The target is the group-specific protein from the Bacillus cereus group.

Target sequence: MAVYKVEFSYDSGNSAYVLVETDMTHVQITNHFGNKLTDCAAIGYVREGQSRILALNNVTSITIALLTTAPNAVNIKDFIYYGK

Starting antibody Fv, with heavy (HC) and light (LC) chains each numbered sequentially: VH: QVQLPESGPRLVKPSETLSLTCSVSGESISSNYYDWTWIRQHPGKGLEWIGNILSSGNANYSPSLKTRLTISIDTSKNQFYLRLNSATAADTAVYYCARGRDIFFVVSGSDNGMAVWGQGTTVTVSS VL: DIVMTQSPLSLPVTPGEPASISCRSSQSLVLGPDEAVLDWYLQKPGQSPQLLIYLNSNRASGVPDRFSGSGSGTYFTLKISRVEAEDVGVYYCMQDLQSPRTFGQGTKVEIK

Predicted complex (target, then binder):
Amino acid sequence: MAVYKVEFSYDSGNSAYVLVETDMTHVQITNHFGNKLTDCAAIGYVREGQSRILALNNVTSITIALLTTAPNAVNIKDFIYYGK
Amino acid sequence: QVQLPESGPRLVKPSETLSLTCSVSGESISSNYYDWTWIRQHPGKGLEWIGNILSSGNANYSPSLKTRLTISIDTSKNQFYLRLNSATAADTAVYYCARGRDIFFVVSGSDNGMAVWGQGTTVTVSS
Amino acid sequence: DIVMTQSPLSLPVTPGEPASISCRSSQSLVLGPDEAVLDWYLQKPGQSPQLLIYLNSNRASGVPDRFSGSGSGTYFTLKISRVEAEDVGVYYCMQDLQSPRTFGQGTKVEIK
């Protein structure tokens, strides 16, 4: 299992990121979230007992970095994707 | 400038409810990037995080207080609240509100962490 | 809960000399090679706490560059390169990685 920081940059200049645990390679996770920008309006997940929704409509870029460790990463299979 | 004054009764009798208000000025409490936090400090002691709330109304509580504690928010008044039931002398403290931030959100031009604090209000629980 | 342990608890200092405060966490606070989710706060006498350092090594706005944070894993250090009289107060480390947020016990810095 690897942990990635997946950062979404918005046209406002703000950003948000999720910490993702997955067996995917860097290329595979890049393609995965690249496809979600095309296909989905939002990503849902649970962190610290709180449901969160990350809007994708105004994202201008994604940055993905491999991390050595990160507690409380969300397993990629536990994301919920909302359609456009 | 963002300010977070605390208000409420300074003297609470044992077994009654300790109730405090944090009034947020200079920004909207409805921000997706901040959480709204209560911290307390017993006389001569250190800081204790007691809970927070998101603008959605979703709150987290310190496990030691969870059974007695309610944190709530009113976005139309730009305020959030602390209620601590069944008060005892052990709840005597200075209570602070603060603006926290989930480290997973970056707000351009703003520091992470609890960069904004209220002035603190002393609550004494005594007969 | 993540336990934060500070050392020393009392630190008498002479103005102009360096000072160092350590903080140990019961679990790793590291988010990759660049970041640990560890903040430092100063509470001056009679005042509310103020943020000094966030994410281990970033000075908050308005904080003098004589303050620096470093560390990794479970061990972190706040350094004051040249202590000034206005630096007296109680210093707290805090982990902001997960709920409940937890502080160290505090380090009282005072002029000897």

Every structure here is computed, and every change in binding reflects a prediction about the variant's interface, not a measurement.

## Round 1: HC Tyr33

Q: The edit is phenylalanine in place of HC Tyr33, in CDR-H1. The starting design, our running best, has no dependable pose from which to read contacts. What does this edit do to predicted affinity?

A: It leaves it about unchanged. Removing the hydroxyl does not settle the pose, and the edit is dropped.

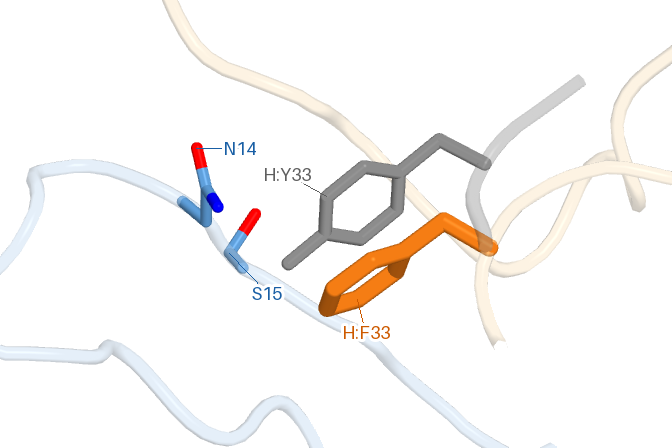
Phenylalanine (new side chain, orange) in place of HC Tyr33 (old, gray), with target Asn14 and Ser15 (blue). The close-ups each come from a single predicted structure, whose polar contacts are dashed; the discussion ignores those that don't recur across predictions.

## Round 2: HC Asp102

Q: Arginine in place of HC Asp102 reverses a charge in CDR-H3, where the aspartate's partners are unknown. In which direction, if any, does predicted binding move?

A: Downward. Neither design docks convincingly, so no particular contact explains the decline. Asp102 stays.

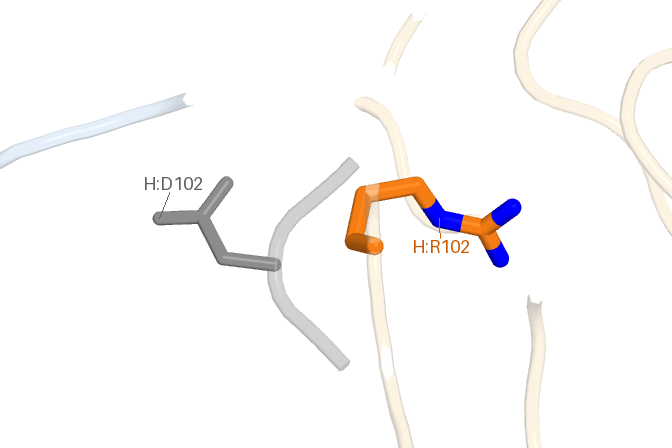
Arginine in place of HC Asp102, with the old binder overlaid on the new pose and no target residue near enough to draw.

## Round 3: HC Ser108

Q: Asparagine goes in place of HC Ser108, another CDR-H3 residue without established contacts. Is the variant expected to bind more weakly than the running best, or more strongly?

A: Probably neither. Exchanging one small polar side chain for another leaves the pose uncertain, and the edit is set aside.

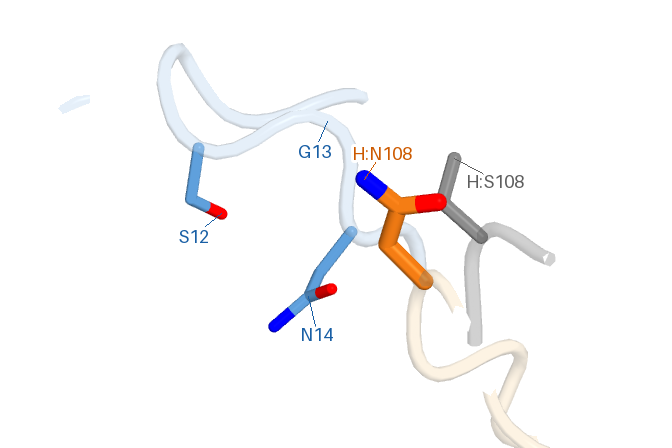
Asparagine in place of HC Ser108, with target Ser12, Gly13 and Asn14.

## Round 4: HC Leu54

Q: Isoleucine in place of HC Leu54 shifts a branch point in CDR-H2, again with no known contacts. Would the variant be predicted to bind less well?

A: No, about as well. The two side chains are alike in size and hydrophobicity, and the pose remains unresolved. The starting design is still the running best.

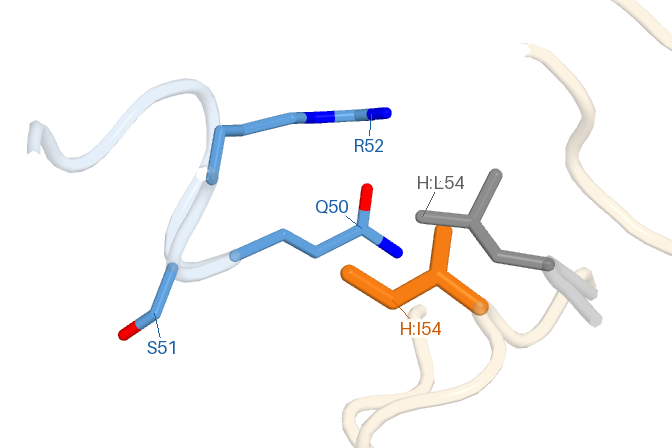
Isoleucine in place of HC Leu54, with target Gln50, Ser51 and Arg52.

## Round 5: HC Ser108 and LC Gly32

Q: Lysine goes in place of HC Ser108, and histidine in place of LC Gly32 in CDR-L1. Neither old residue has assignable contacts. Does the pair make predicted binding any different?

A: Yes, stronger, and a credible pose emerges. LC His32 rests against target Lys5, Tyr17 and Leu67, while HC Lys108 finds no consistent partner. A ring probably supplies packing surface that glycine lacks, although the paired edits cannot be credited separately. Both enter the running best.

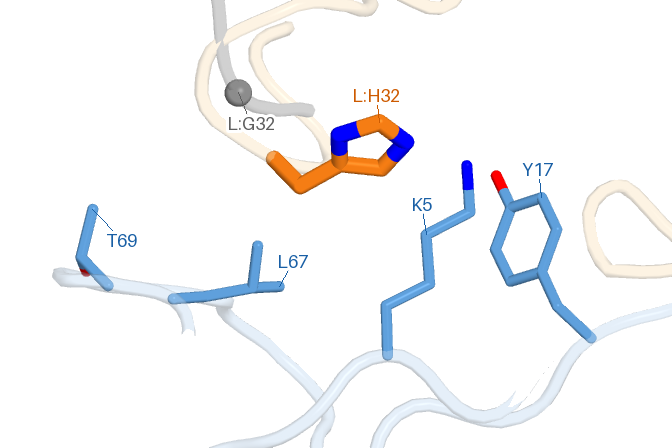
Histidine in place of LC Gly32, with target Lys5, Tyr17, Leu67 and Thr69 and the old binder overlaid on the new pose.

## Round 6: HC Asp102 and LC Ser99

Q: The edits are asparagine in place of HC Asp102 and histidine in place of LC Ser99, in CDR-L3. Asp102 hydrogen-bonds to target Tyr45 and lies against target Arg52 in a salt bridge. Ser99 has a backbone hydrogen bond with target Glu48. Is the prediction gain, loss or no change?

A: A large loss, and the pose becomes unreliable. Neutral asparagine cannot form the salt bridge, a plausible cause that agrees with the decline in round 2. The bulkier histidine may also contribute. Neither edit is kept.

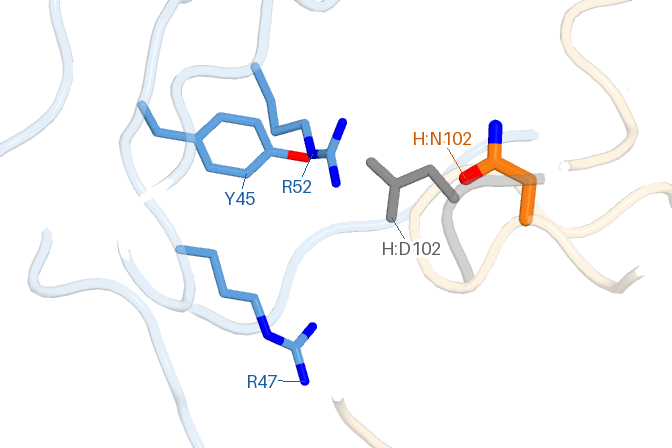
Asparagine in place of HC Asp102, with target Tyr45, Arg47 and Arg52.

## Round 7: HC Phe104

Q: Tyrosine goes in place of HC Phe104, in CDR-H3. The phenylalanine forms a backbone-to-backbone hydrogen bond with target Tyr17 and nestles against target Tyr17, Leu19 and Arg47. What happens to predicted affinity?

A: It rises. Tyr104 keeps those contacts and adds a hydrogen bond to target Asn72. LC Leu97 also reaches target Pro71 and Asn72, while HC Phe105 loses touch with target Ser15. An unfavorable approach between LC Arg101 and target Arg47 disappears. The hydroxyl seems to add a polar contact without disturbing the ring's fit. Tyr104 is carried forward.

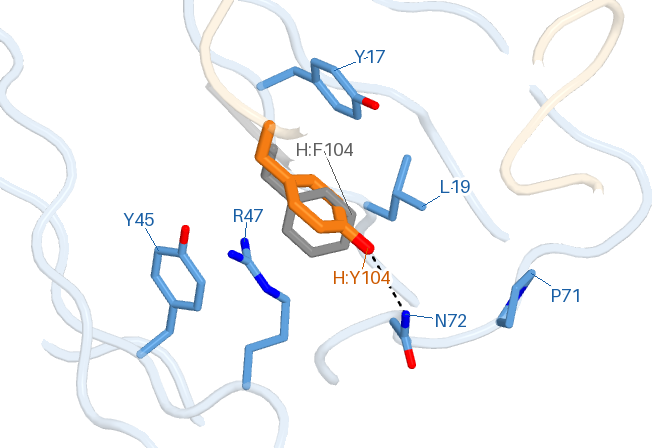
Tyrosine in place of HC Phe104, with target Tyr17, Leu19, Arg47 and Asn72.

## Round 8: HC Met114

Q: Phenylalanine goes in place of HC Met114, a CDR-H3 residue with no lasting target contact. Which way, if either, does modelled binding go?

A: Sharply downward, with no trustworthy pose left. Target contacts do not explain this. Perhaps flexible methionine supports the loop in a space that cannot take a rigid ring. Met114 stays.

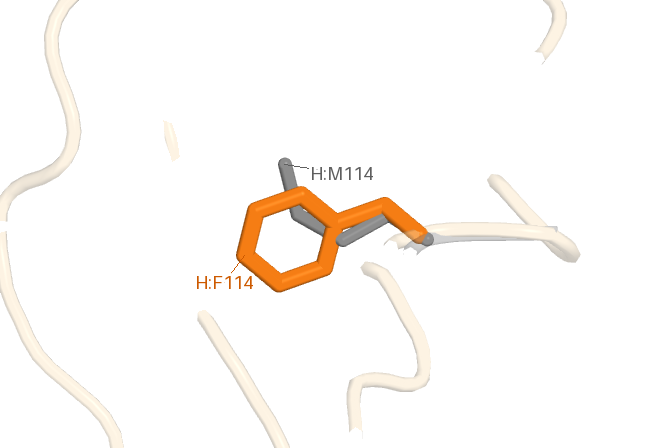
Phenylalanine in place of HC Met114, overlaid on the earlier pose, with no target residue near enough to draw.

## Round 9: HC Tyr104

Q: Isoleucine goes in place of HC Tyr104, which touches target Tyr17, Leu19 and Arg47 and hydrogen-bonds to Asn72 and the backbone of Tyr17. Is predicted binding weaker or stronger?

A: Much weaker, most likely, and the variant no longer docks clearly. Hydrophobicity alone appears insufficient: a short, branched side chain lacks the reach and flat face that phenylalanine and tyrosine share. The edit is discarded.

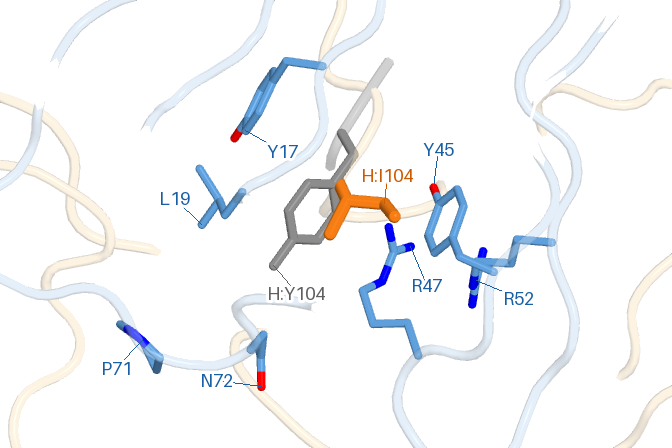
Isoleucine in place of HC Tyr104, overlaid on the earlier pose, with target Tyr17, Leu19, Arg47 and Asn72.

## Round 10: HC Asp35

Q: Tyrosine goes in place of HC Asp35, in CDR-H1, where the aspartate has no regular target partner. Would this variant be expected to bind less well than the running best?

A: No, better. Tyr35 hydrogen-bonds to target Arg52, probably because the longer side chain spans a gap that aspartate cannot. HC Ile103 gains a backbone hydrogen bond to target Tyr17, while HC Asn52 loses its hydrogen bond to target Gln50. Tyr35 joins the running best.

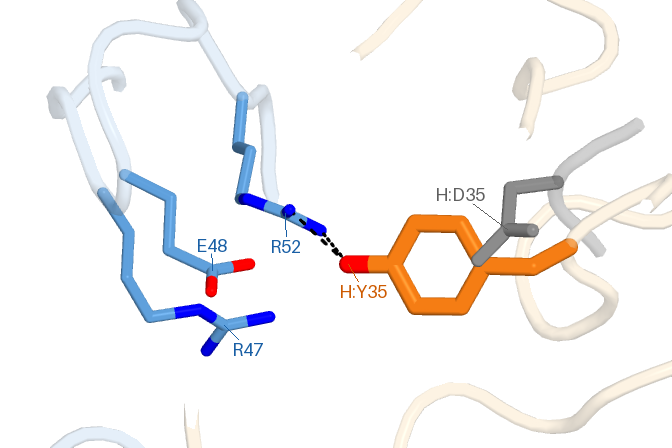
Tyrosine in place of HC Asp35, with target Arg47, Glu48 and Arg52.

## Round 11: HC Tyr104

Q: Arginine goes in place of HC Tyr104, which still sits among target Tyr17, Leu19 and Arg47 and hydrogen-bonds to Tyr17 and Asn72. Would predicted binding differ?

A: Yes, it would be far weaker, without a settled pose. Arginine has length but no aromatic ring, and its positive charge may be unwelcome beside target Arg47. Tyr104 remains.

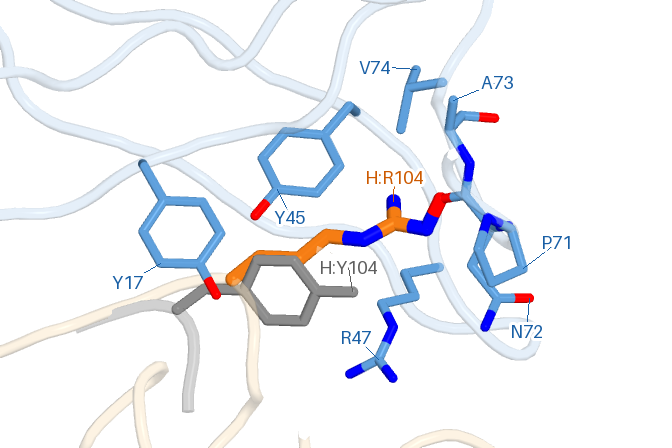
Arginine in place of HC Tyr104, with target Tyr17, Tyr45, Arg47 and Asn72.

## Round 12: LC Pro33

Q: Glutamate goes in place of LC Pro33, in CDR-L1, where the proline touches only target Leu67. Gain, loss or no change in computed binding?

A: Gain. Glu33 lies along target Leu67 and Thr68. It hydrogen-bonds to the Thr68 side chain and the backbones of Thr68 and Thr69, and pairs its own backbone with that of Thr69. LC His32 picks up target Leu19, though LC Leu31 leaves target Tyr17 and LC Leu97 leaves target Pro71.

Proline has neither a backbone NH nor a polar side chain. Glutamate supplies both, which likely suits this threonine-bearing loop. The edit is kept.

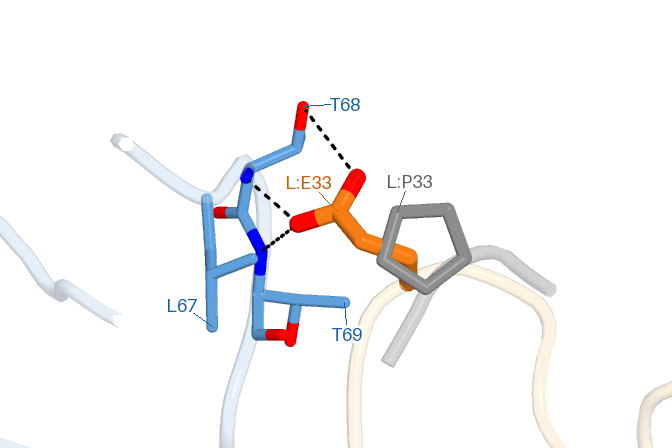
Glutamate in place of LC Pro33, with target Leu67, Thr68 and Thr69.

## Round 13: HC Tyr104

Q: Serine goes in place of HC Tyr104. The tyrosine retains its backbone bond to target Tyr17 and its contacts with target Tyr17, Leu19 and Arg47, but now lacks the bond to target Asn72. What does the edit do to predicted affinity?

A: It lowers it greatly, and the pose is lost. Serine offers a hydroxyl but little packing surface. Taken with isoleucine and arginine, this suggests the ring is what matters most. Tyr104 stays.

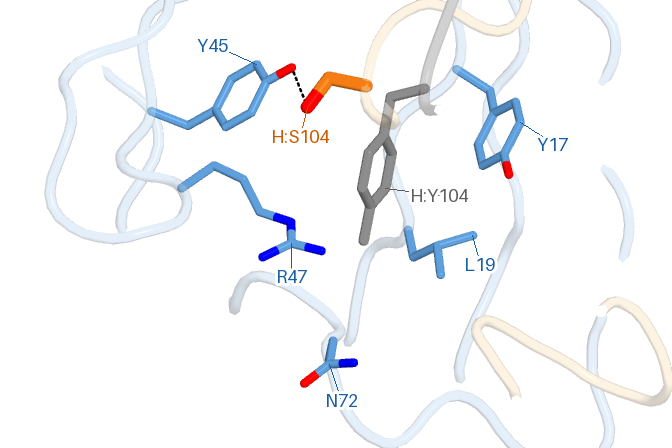
Serine in place of HC Tyr104, with target Tyr17, Leu19, Arg47 and Asn72.

## Round 14: HC Tyr104 and LC His32

Q: Two starting residues return: phenylalanine in place of HC Tyr104 and glycine in place of LC His32. Tyr104 meets target Tyr17, Leu19 and Arg47, while His32 touches target Lys5, Tyr17, Leu19, Leu67 and Ala70. In which direction, if any, does predicted binding shift?

A: Steeply downward. Phe104 preserves the tyrosine's contacts, but Gly32 only grazes target Leu67 and Thr69. LC Glu33 also loses its contact with target Leu67 and its bond to the Thr68 backbone. New contacts from HC Tyr35 to target Arg47 and from HC Lys108 to target Gly13 do not compensate.

Removing the histidine looks like the main cause, but round 7 also favors tyrosine over phenylalanine, so both edits may contribute. Neither is adopted.

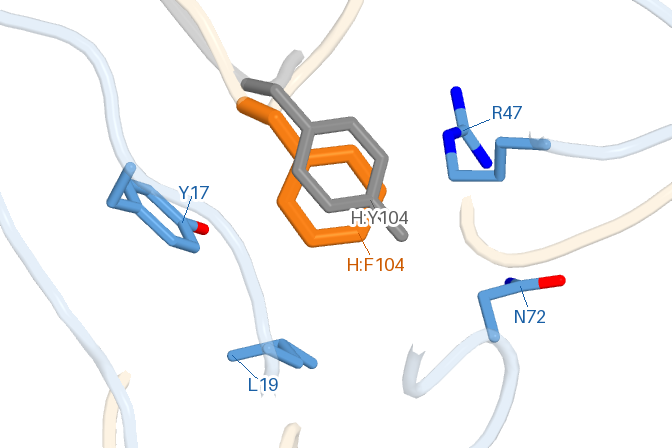
Phenylalanine in place of HC Tyr104, with target Tyr17, Leu19, Arg47 and Asn72.

## Round 15: HC Asn60

Q: Histidine goes in place of HC Asn60, a CDR-H2 residue that hydrogen-bonds to target Gln50. Is the variant predicted to bind more weakly or more strongly?

A: Probably neither; the two are roughly equal. His60 trades the hydrogen bond for contact with target Glu48 and Gln50, and LC Ser99 gains a hydrogen bond to target Glu48. These changes seem to balance, and Asn60 is retained.

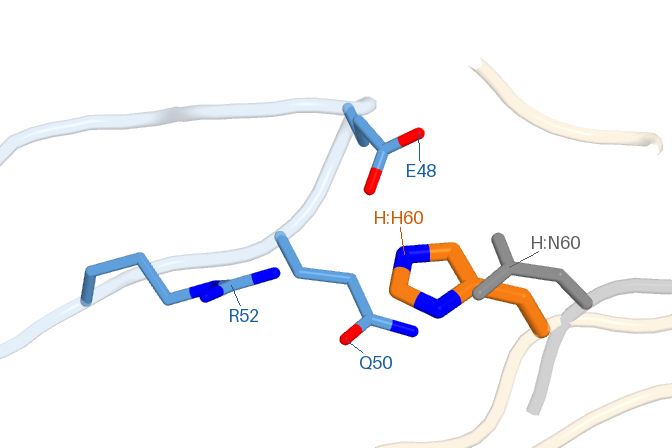
Histidine in place of HC Asn60, with target Glu48, Gln50 and Arg52.

## What the target wants

The best design overall is the one from round 12, carrying HC Tyr35, Tyr104 and Lys108 with LC His32 and Glu33. It has a confidently modelled interface and is predicted to bind far better than the start.

Final sequence: VH: QVQLPESGPRLVKPSETLSLTCSVSGESISSNYYYWTWIRQHPGKGLEWIGNILSSGNANYSPSLKTRLTISIDTSKNQFYLRLNSATAADTAVYYCARGRDIYFVVKGSDNGMAVWGQGTTVTVSS VL: DIVMTQSPLSLPVTPGEPASISCRSSQSLVLHEDEAVLDWYLQKPGQSPQLLIYLNSNRASGVPDRFSGSGSGTYFTLKISRVEAEDVGVYYCMQDLQSPRTFGQGTKVEIK

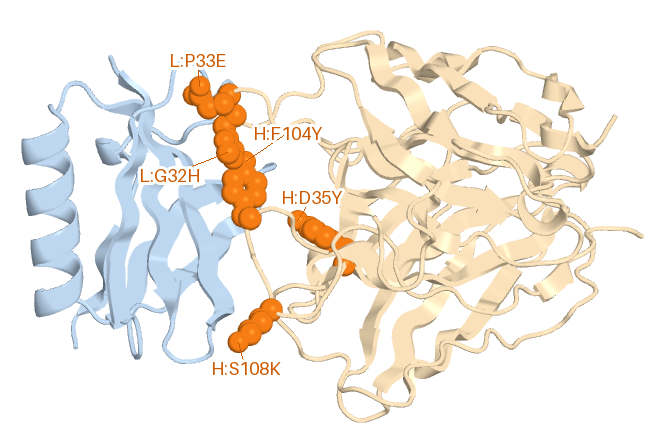
The whole final complex, with the target pale blue, the binder pale orange and side chains that differ from the start as orange spheres.

The predictions favor a CDR-H3 that runs along the target strand from Asn14 to Tyr17, held by backbone hydrogen bonds from HC Ile103, Tyr104, Val106 and Lys108. HC position 104 calls for an aromatic ring, preferably tyrosine, against target Tyr17, Leu19 and Arg47.

The target's arginines appear to want acidic and hydrogen-bonding partners. HC Asp102 forms salt bridges with both Arg47 and Arg52, and HC Tyr35 reaches Arg52. Nearby, LC Arg101 pairs with target Glu48, and either asparagine or histidine serves at HC position 60, beside target Gln50.

In CDR-L1, the predictions favor histidine at LC position 32 to cover the patch around target Tyr17, Leu19 and Leu67, though that edit is never tested alone. They also favor glutamate at LC position 33 to hydrogen-bond with target Thr68 and Thr69.

They argue against nonaromatic residues at HC 104, giving up the negative charge at HC 102, proline at LC 33 and probably glycine at LC 32. They also disfavor phenylalanine at HC 114, a reminder that a residue can matter without steadily touching the target.